Mutating a minibinder against a bacterial Fido domain protein

A phenylalanine stands out from a helix near the start of the target, a bacterial Fido domain-containing protein. It shares that helical face with a leucine, forming a hydrophobic patch bordered by glutamates, a glutamine and a lysine. The binder is a helical protein of 66 residues. All structures and binding effects here are computed, not measured, and may be mistaken.

Target sequence: MIYLTIEEVYFLHELSLQKAGGRPGVRDFTLIHSAVSRPAATFAGIDLYKDIYQKGAALIHSLILNHPFEDANKRTGFFSLNAFFHKNGYELKFTENEGIKLCLKIENKSYSFKNIASWLKKNTRKI

Starting binder: MKVNLTNEDWDILLAYFTGSYKSKKERKKLKKKVRKILRYGIENGYLSDVMLKHIKNHPEFGDLFQ

A model of the two together, with the target as the first chain:
């Protein structure tokens, strides 16, 4: 499993701001570190998130709901999810509009963690 | 002629760094475009410090600083 670094997430956040605008800055560094580290979390040497779908769900859920940046948290979450899956040989099979709807459902809490993981499993494929 | 990177330039960078391409052939075409965009941005000072730091340490593009 290849994980994103915090530097990679900062880079994707910067690209998001340059493309679409928004206020620069970090609202809370601990929330960024937590979100980026969550997919690799273990307990007693055992992964808390057992597959890429649970790991991806943990990543995007934390980036959106924890709101670690001043702006572009949804967009950064979505771009980070794409980069994470791609680095591990997976392709996301959904349109930009479907991705926006996913982010909104996460933000408004209509999708639980398990709903996100299930949705990702249905809407991705191994390359 | 450019005053900064264009919206198309940023879209190309995003596509490459998020892996939004469908084949190895498309990846190679995007990589060539990305390299030109990054070189142009470096030469003209259009890239932020966050971007410069990441690119400098990038295995595929770090050589643009040599």
């Amino acid at each position: 499993m290849i994980y994103l670094t915090i530097e990679e997430v900062y880079f994707l956040h910067e690209l998001s701001l340059q493309k679409a605008g928004g206020r620069p800055g970090v609202r809370d560094f601990t929330l960024i570190h937590s979100a980026v580290s969550r997919p690799a979390a273990t307990f007693a040497g055992i992964d808390l998130y057992k597959d890429i779908y649970q790991k991806g769900a943990a990543l995007i859920h934390s980036l959106i709901l924890n709101h670690p940046f001043e702006d572009a948290n949804k967009r950064t979450g979505f771009f980070s999810l794409n980069a994470f899956f791609h680095k591990n040989g997976y392709e996301l099979k959904f349109t930009e509009n479907e991705g926006i709807k996913l982010c909104l459902k996460i933000e408004n809490k209509s999708y639980s963690f398990k709903n996100i993981a299930s949705w990702l499993k249905k809407n991705t494929r191994k390359i | 002629m450019k005053v900064n990177l264009t919206n198309e330039d940023w879209d190309i960078l995003l596509a490459y760094f998020t892996g939004s391409y469908k084949s190895k052939k498309e990846r190679k075409k995007l990589k060539k475009k990305v390299r030109k965009i990054l070189r142009y941005g470096i030469e003209n000072g259009y890239l932020s410090d966050v971007m410069l730091k990441h690119i400098k340490n990038h295995p595929e593009f770090g050589d643009l600083f040599q």

At the outset, the binder's first helix lies across target Phe11, Leu15, Gln18, Lys19 and Phe79, and the following loop reaches target His86. Its third helix meets target Glu8, Phe11, Glu14 and Leu15. Each mutant is made from, and compared with, the best design so far, called the parent.

D11W + G19S is predicted to weaken binding greatly. In the parent, binder Asp11 on the first helix forms a salt bridge with target Lys19, while binder Gly19 in the loop only grazes target His86. The mutant cannot be placed reliably on the target, so its contacts are unknown. Trading a charge pair for a bulky ring is a plausible cause, though the loop mutation may contribute.

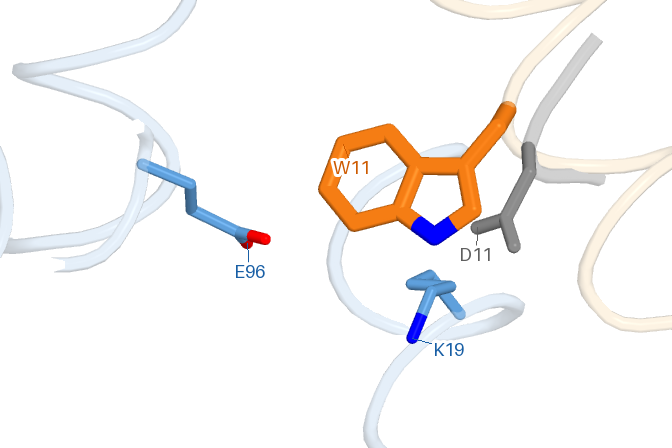
D11W beside target Lys19 and Glu96, with the old side chain in gray, the new one in orange and target residues in blue. Only one of the repeated predictions is pictured each time, with dashes for its possible hydrogen bonds; some don't hold up in repeat predictions, and the text doesn't count them.

D11L + L14V is far inferior by the score. Binder Leu11 still touches target Lys19 but has no charge to pair with it. One turn along, binder Leu14 spans target Leu15, Lys19 and Phe79, whereas the shorter valine reaches only Phe79. Both mutations remove interactions, so either could account for the decline.

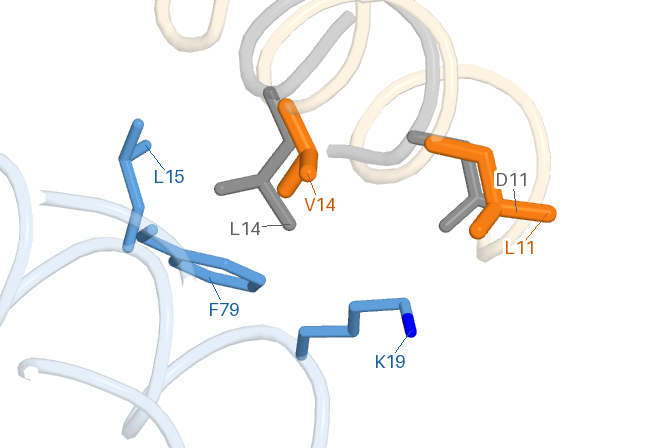
L14V and D11L with target Leu15, Lys19 and Phe79.

The pair L14Y + S48N is predicted to destabilize the complex severely. Binder Tyr14 keeps target Lys19 and Phe79 but loses Leu15. In the loop before the third helix, binder Asn48 preserves the serine's hydrogen bond to target Glu14 and adds packing. Suspicion therefore falls on the tyrosine, whose large, polar-tipped ring may fit poorly where leucine sat.

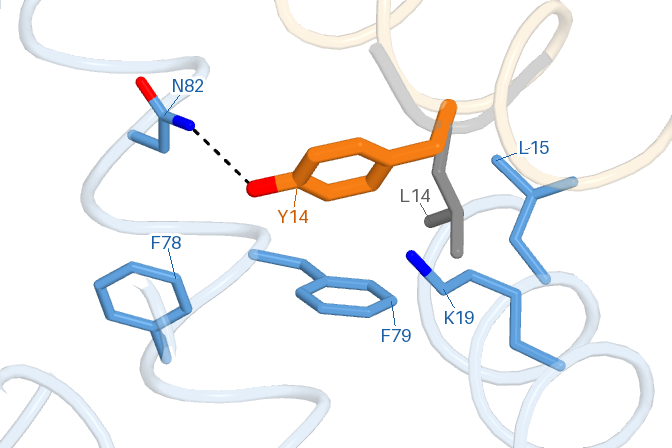
L14Y among target Leu15, Lys19, Phe78, Phe79 and Asn82.

With L14I + M51E, binding is predicted to weaken. Binder Ile14 retains all the leucine's partners. On the third helix, binder Met51 lies against target Phe11, Glu14 and Leu15; glutamate gives up Leu15 and brings a negative charge close to Glu14. Binder Leu13 also loses touch with target Leu15. Poorer coverage of that leucine and charge repulsion are both possible costs.

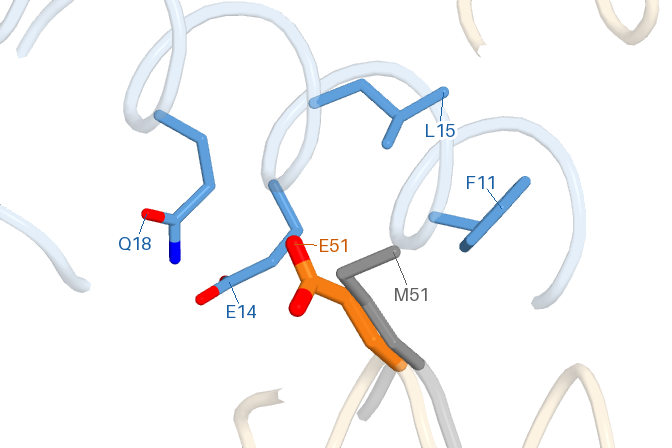
M51E with target Phe11, Glu14, Leu15 and Gln18.

G19S + N57K is inferior to the parent by the score. Binder Ser19 rests against target His86 more fully than glycine does, but binder Tyr21 stops packing on that histidine. On the third helix, binder Asn57 brushes target Glu7, and its lysine replacement finds no lasting partner. An opposite charge nearby does not guarantee a salt bridge.

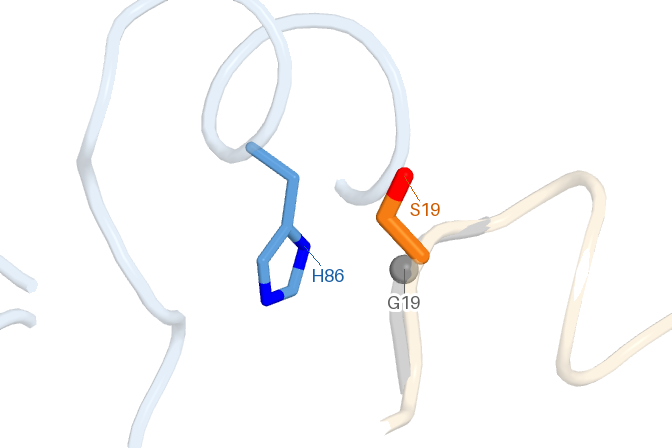
G19S next to target His86.

W10E + T18Q is predicted to weaken binding sharply. On the parent's first helix, Trp10 covers target Leu15, Gln18 and Lys19, and Thr18 touches target Phe79. The mutant yields no trustworthy arrangement of the complex. Placing flexible polar side chains against these partly hydrophobic surfaces may be costly, but the two effects cannot be separated.

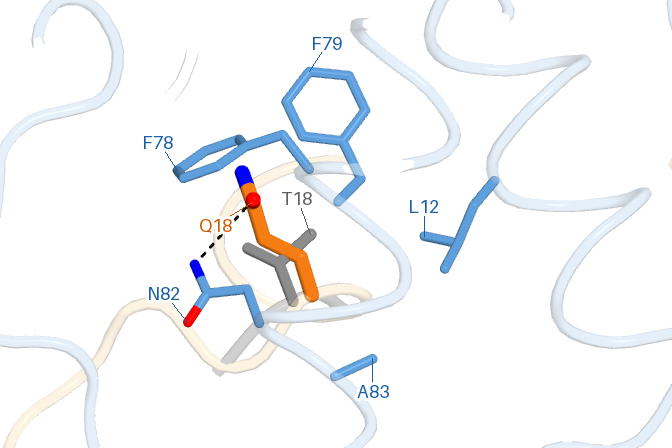
T18Q with target Leu12, Phe78, Phe79, Asn82 and Ala83.

L14I + S20T is predicted to strengthen binding. Binder Ile14 meets target Leu15, Lys19 and Phe79, just as leucine does. In the loop, binder Ser20 has no stable partner, while threonine, with its extra methyl group, settles against target Asn82. That contact may help, as may the isoleucine's shape, and the result hints that M51E was the liability in the earlier L14I mutant. This design becomes the parent.

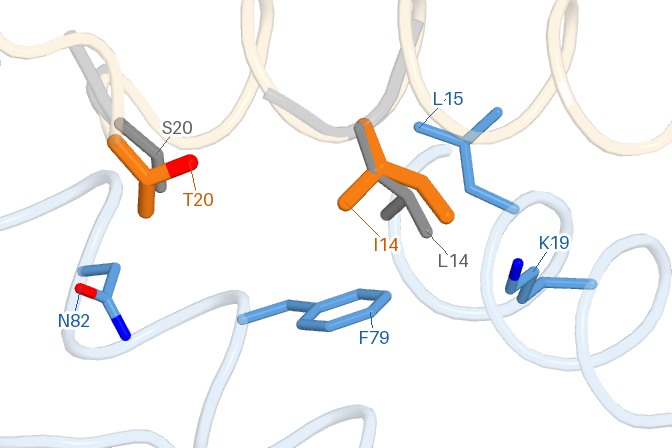
L14I and S20T with target Leu15, Lys19, Phe79 and Asn82.

By the score, W10S + Y21N is far inferior to the new parent. Binder Trp10 here lies on target Leu15 and Gln18, whereas the small serine touches only Lys19. Binder Tyr21 both packs against and hydrogen-bonds to target His86, and asparagine does neither. The contact of binder Thr20 with target Asn82 disappears too. Removing both rings probably leaves too little surface buried.

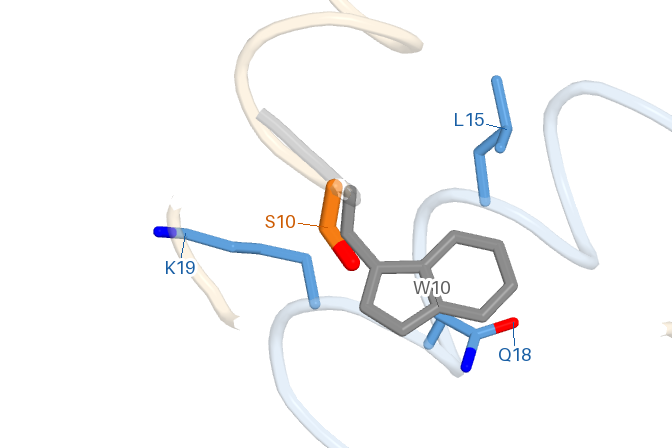
W10S facing target Leu15, Gln18 and Lys19.

N7D + L13F, both on the first helix, is predicted to destabilize the complex. Binder Asn7 skims target Lys19, but aspartate forms no steady contact despite its complementary charge. Binder Phe13 touches target Leu15 as the leucine does. Elsewhere, binder Ile55 gains target Phe11 and binder Thr20 loses target Asn82, suggesting that the binder sits a little differently.

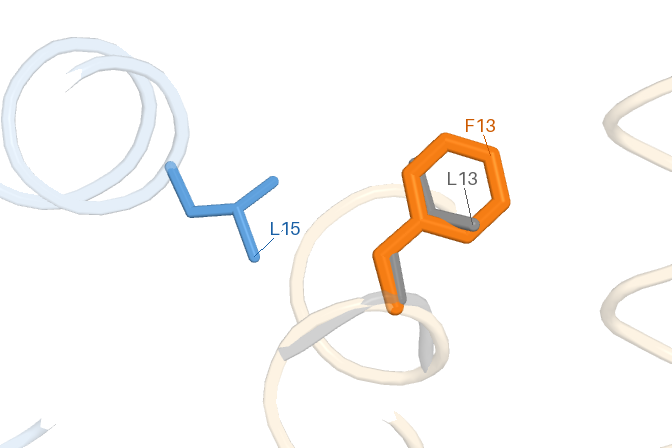
L13F beside target Leu15.

W10L + H54F is predicted to stabilize the complex. Binder Leu10 contacts target Gln18 and Lys19, where tryptophan contacts Leu15 and Gln18. On the third helix, binder Phe54 keeps the histidine's partners, target Glu8 and Phe11, and adds Glu7. Binder Ile55 also reaches Phe11, although binder Phe17 loses target Leu15 and binder Ser48 loses its hydrogen bond to target Glu14. A nonpolar ring may suit the target's phenylalanine better than histidine does. Both mutations are carried forward.

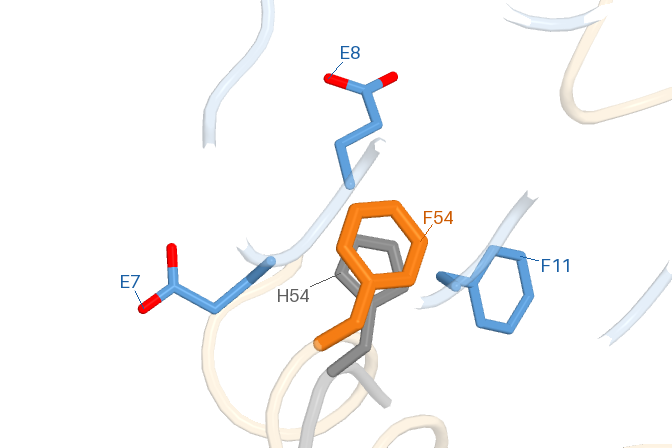
H54F with target Glu7, Glu8 and Phe11.

L13I + M51E leaves predicted binding about unchanged. Binder Ile13 maintains the contact with target Leu15. Binder Glu51, like methionine in this parent, lies against target Phe11 and Glu14. It again puts like charges together, but now also hydrogen-bonds to target Gln18. Binder Ser48 regains its bond to Glu14, and binder Thr18 reaches target Asn82. These gains may offset the repulsion, and the parent is retained.

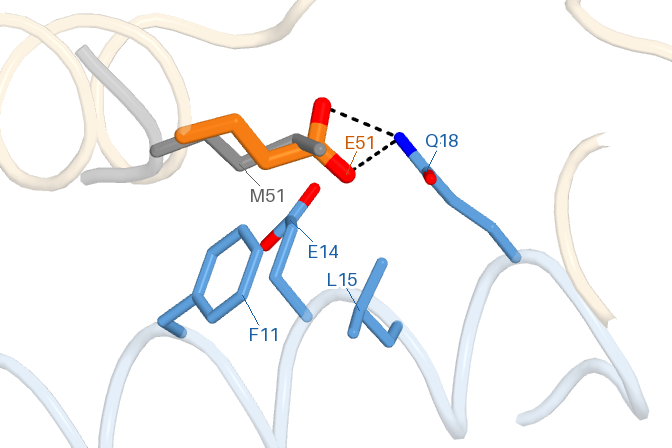
M51E among target Phe11, Glu14, Leu15 and Gln18.

L5D + L13F is inferior by the score. Binder Leu5, in the opening loop, makes glancing contact with target Gln18, and aspartate holds no partner. Binder Phe13 again simply takes over the contact with target Leu15, which binder Leu10 now also touches. Binder Ser48 trades packing on target Glu14 for a hydrogen bond, and binder Ile55 leaves target Phe11. Both mutants containing Phe13 fall behind, which suggests excess bulk, though neither isolates it.

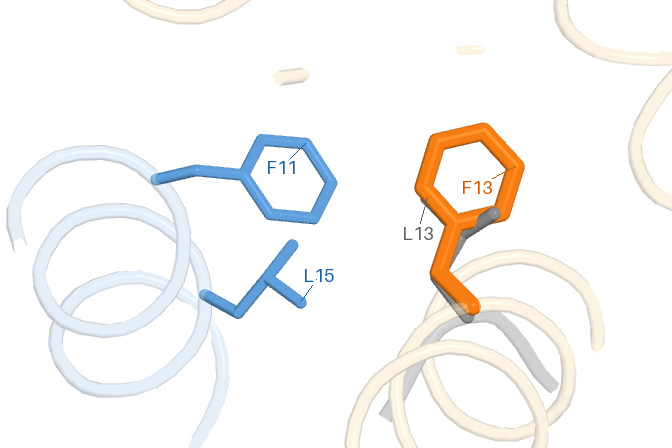
L13F with target Phe11 and Leu15.

For T18N + M51Y, binding is predicted to weaken. Binder Asn18 keeps target Phe79 and adds Asn82. Binder Tyr51 keeps target Phe11 and Glu14, and adds packing and a hydrogen bond with Gln18. At target Glu14, binder Val50 gains contact and binder Ser48 switches from packing to a hydrogen bond. However, binder Phe54 loses target Glu7 and binder Ile55 loses target Phe11. The large tyrosine may nudge that part of the third helix away.

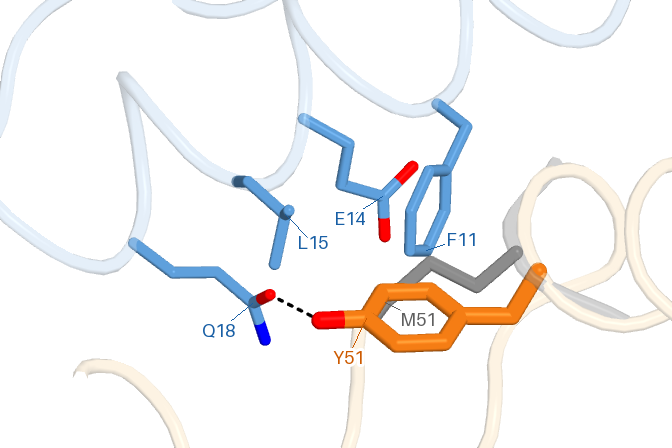
M51Y with target Phe11, Glu14, Leu15 and Gln18.

K29E + M51I is superior by the score. Binder position 29, on the second helix, has no persistent target contact as either lysine or glutamate. Binder Ile51 touches target Phe11 and Glu14, as methionine does. Binder Val50 gains contact with Glu14, binder Ser48 exchanges packing on it for a hydrogen bond, and binder Ile55 loses Phe11. The contacts do not clearly explain the gain, although a stiffer, branched side chain may give up less freedom on binding. This mutant becomes the parent.

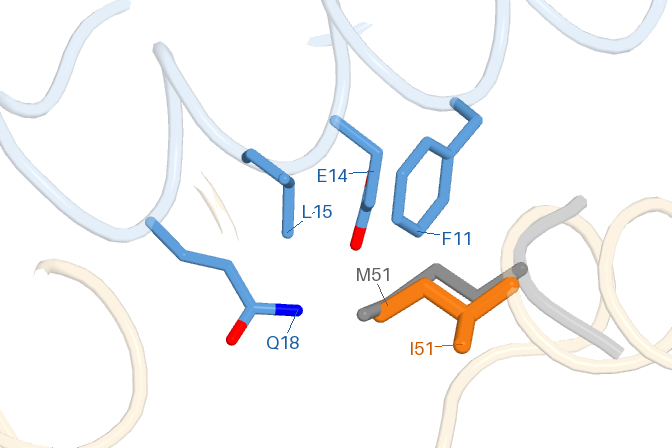
M51I with target Phe11, Glu14, Leu15 and Gln18.

V50A + F54I is predicted to destabilize the complex greatly. Binder Val50 rests on target Tyr10 and Glu14, and alanine reaches neither. Binder Ile54 keeps target Phe11 but contacts Glu7 in place of Glu8, while binder Lys53 stops packing against Glu7. Shrinking both side chains, and giving up the contact between aromatic rings, probably loosens the third helix's hold.

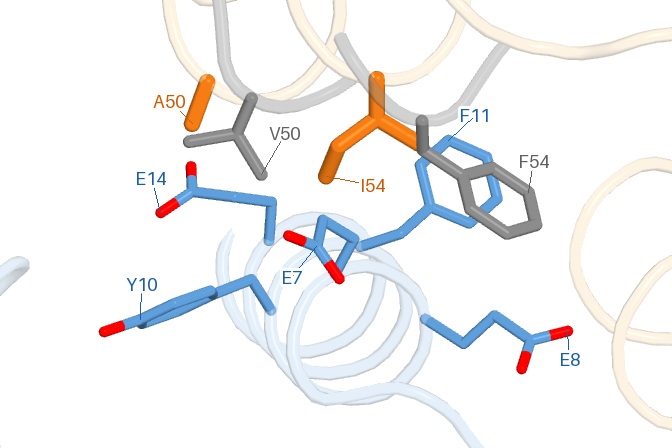
F54I and V50A with target Glu7, Glu8, Tyr10, Phe11 and Glu14.

The combination V50K + N57F is predicted to weaken binding. Binder Lys50 stays on target Tyr10 but loses the valine's contact with Glu14, forming no salt bridge with it. Binder Ser48 picks up packing on that glutamate. Binder Phe57 lacks even the asparagine's faint touch on target Glu7, so it may add hydrophobic surface with nothing to bury it.

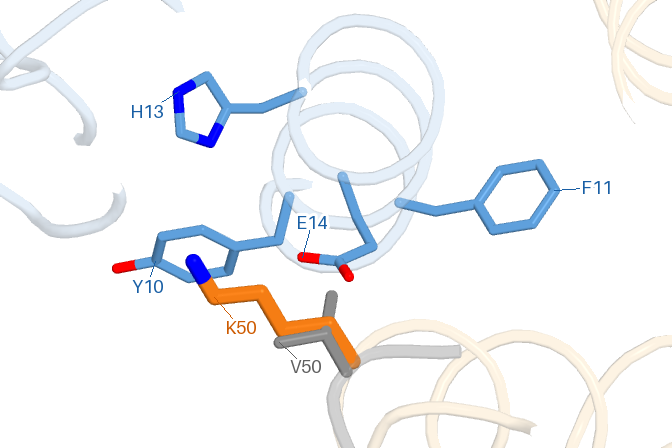
V50K near target Tyr10, Phe11, His13 and Glu14.

L10W + S48T is about level with the parent by the score. Restoring binder Trp10 adds target Leu15 to the leucine's partners, Gln18 and Lys19. Binder Thr48 keeps the hydrogen bond to target Glu14 and also packs against it. Binder Asp11, Thr20 and Ile55 gain packing on target Lys19, Asn82 and Phe11 respectively, while binder Lys53 loses it on target Glu7. The extra contacts bring no clear advantage, so the parent stays. The tie hints that H54F mattered more than W10L in their shared gain.

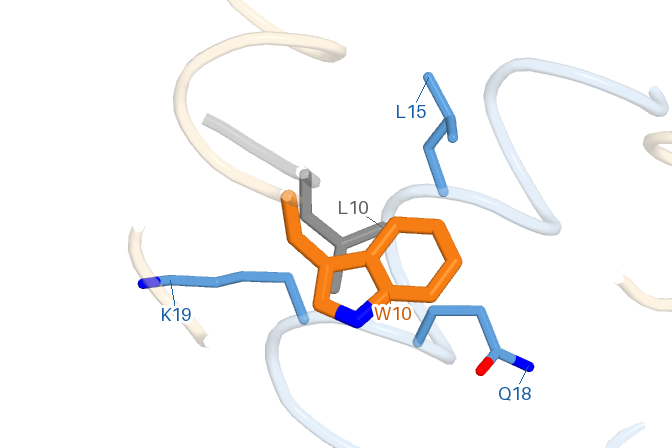
L10W facing target Leu15, Gln18 and Lys19.

The best design overall carries W10L + L14I + S20T + K29E + M51I + H54F. It is far superior to the starting binder by the score, and its interface is predicted with confidence.

Final binder: MKVNLTNEDLDILIAYFTGTYKSKKERKELKKKVRKILRYGIENGYLSDVILKFIKNHPEFGDLFQ

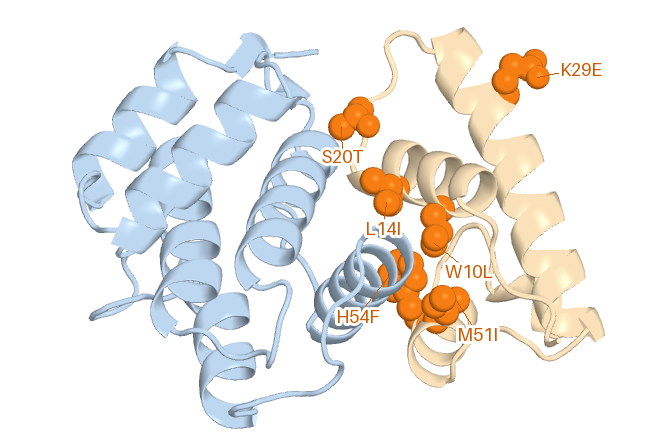
The whole final complex, with the target in pale blue, the binder in pale orange and side chains that differ from the start as orange spheres.

The predictions favor a binder that covers target Phe11, Leu15 and Phe79 with closely fitting hydrophobic side chains, though paired mutations make each single preference an inference. On the binder's first helix, that means leucine or tryptophan at position 10, leucine or isoleucine at 13, and isoleucine at 14, with Phe17 and Thr18 completing the surface. On its third helix, they favor Val50 against target Tyr10 and Glu14, and Ile51 and Phe54 against target Phe11.

Around this core, the favored design keeps specific polar partners: binder Asp11 and Lys53 form salt bridges with target Lys19 and Glu7, and binder Ser48 and Tyr21 hydrogen-bond to target Glu14 and His86. The predictions argue against small or charged residues at binder positions 10 and 50, aromatic rings at 13, 14 and 51, and giving up the charge at 11 or the rings at 21 and 54. They also offer no support for adding charge or bulk at the rim, as at binder position 57, where the new side chain finds no partner.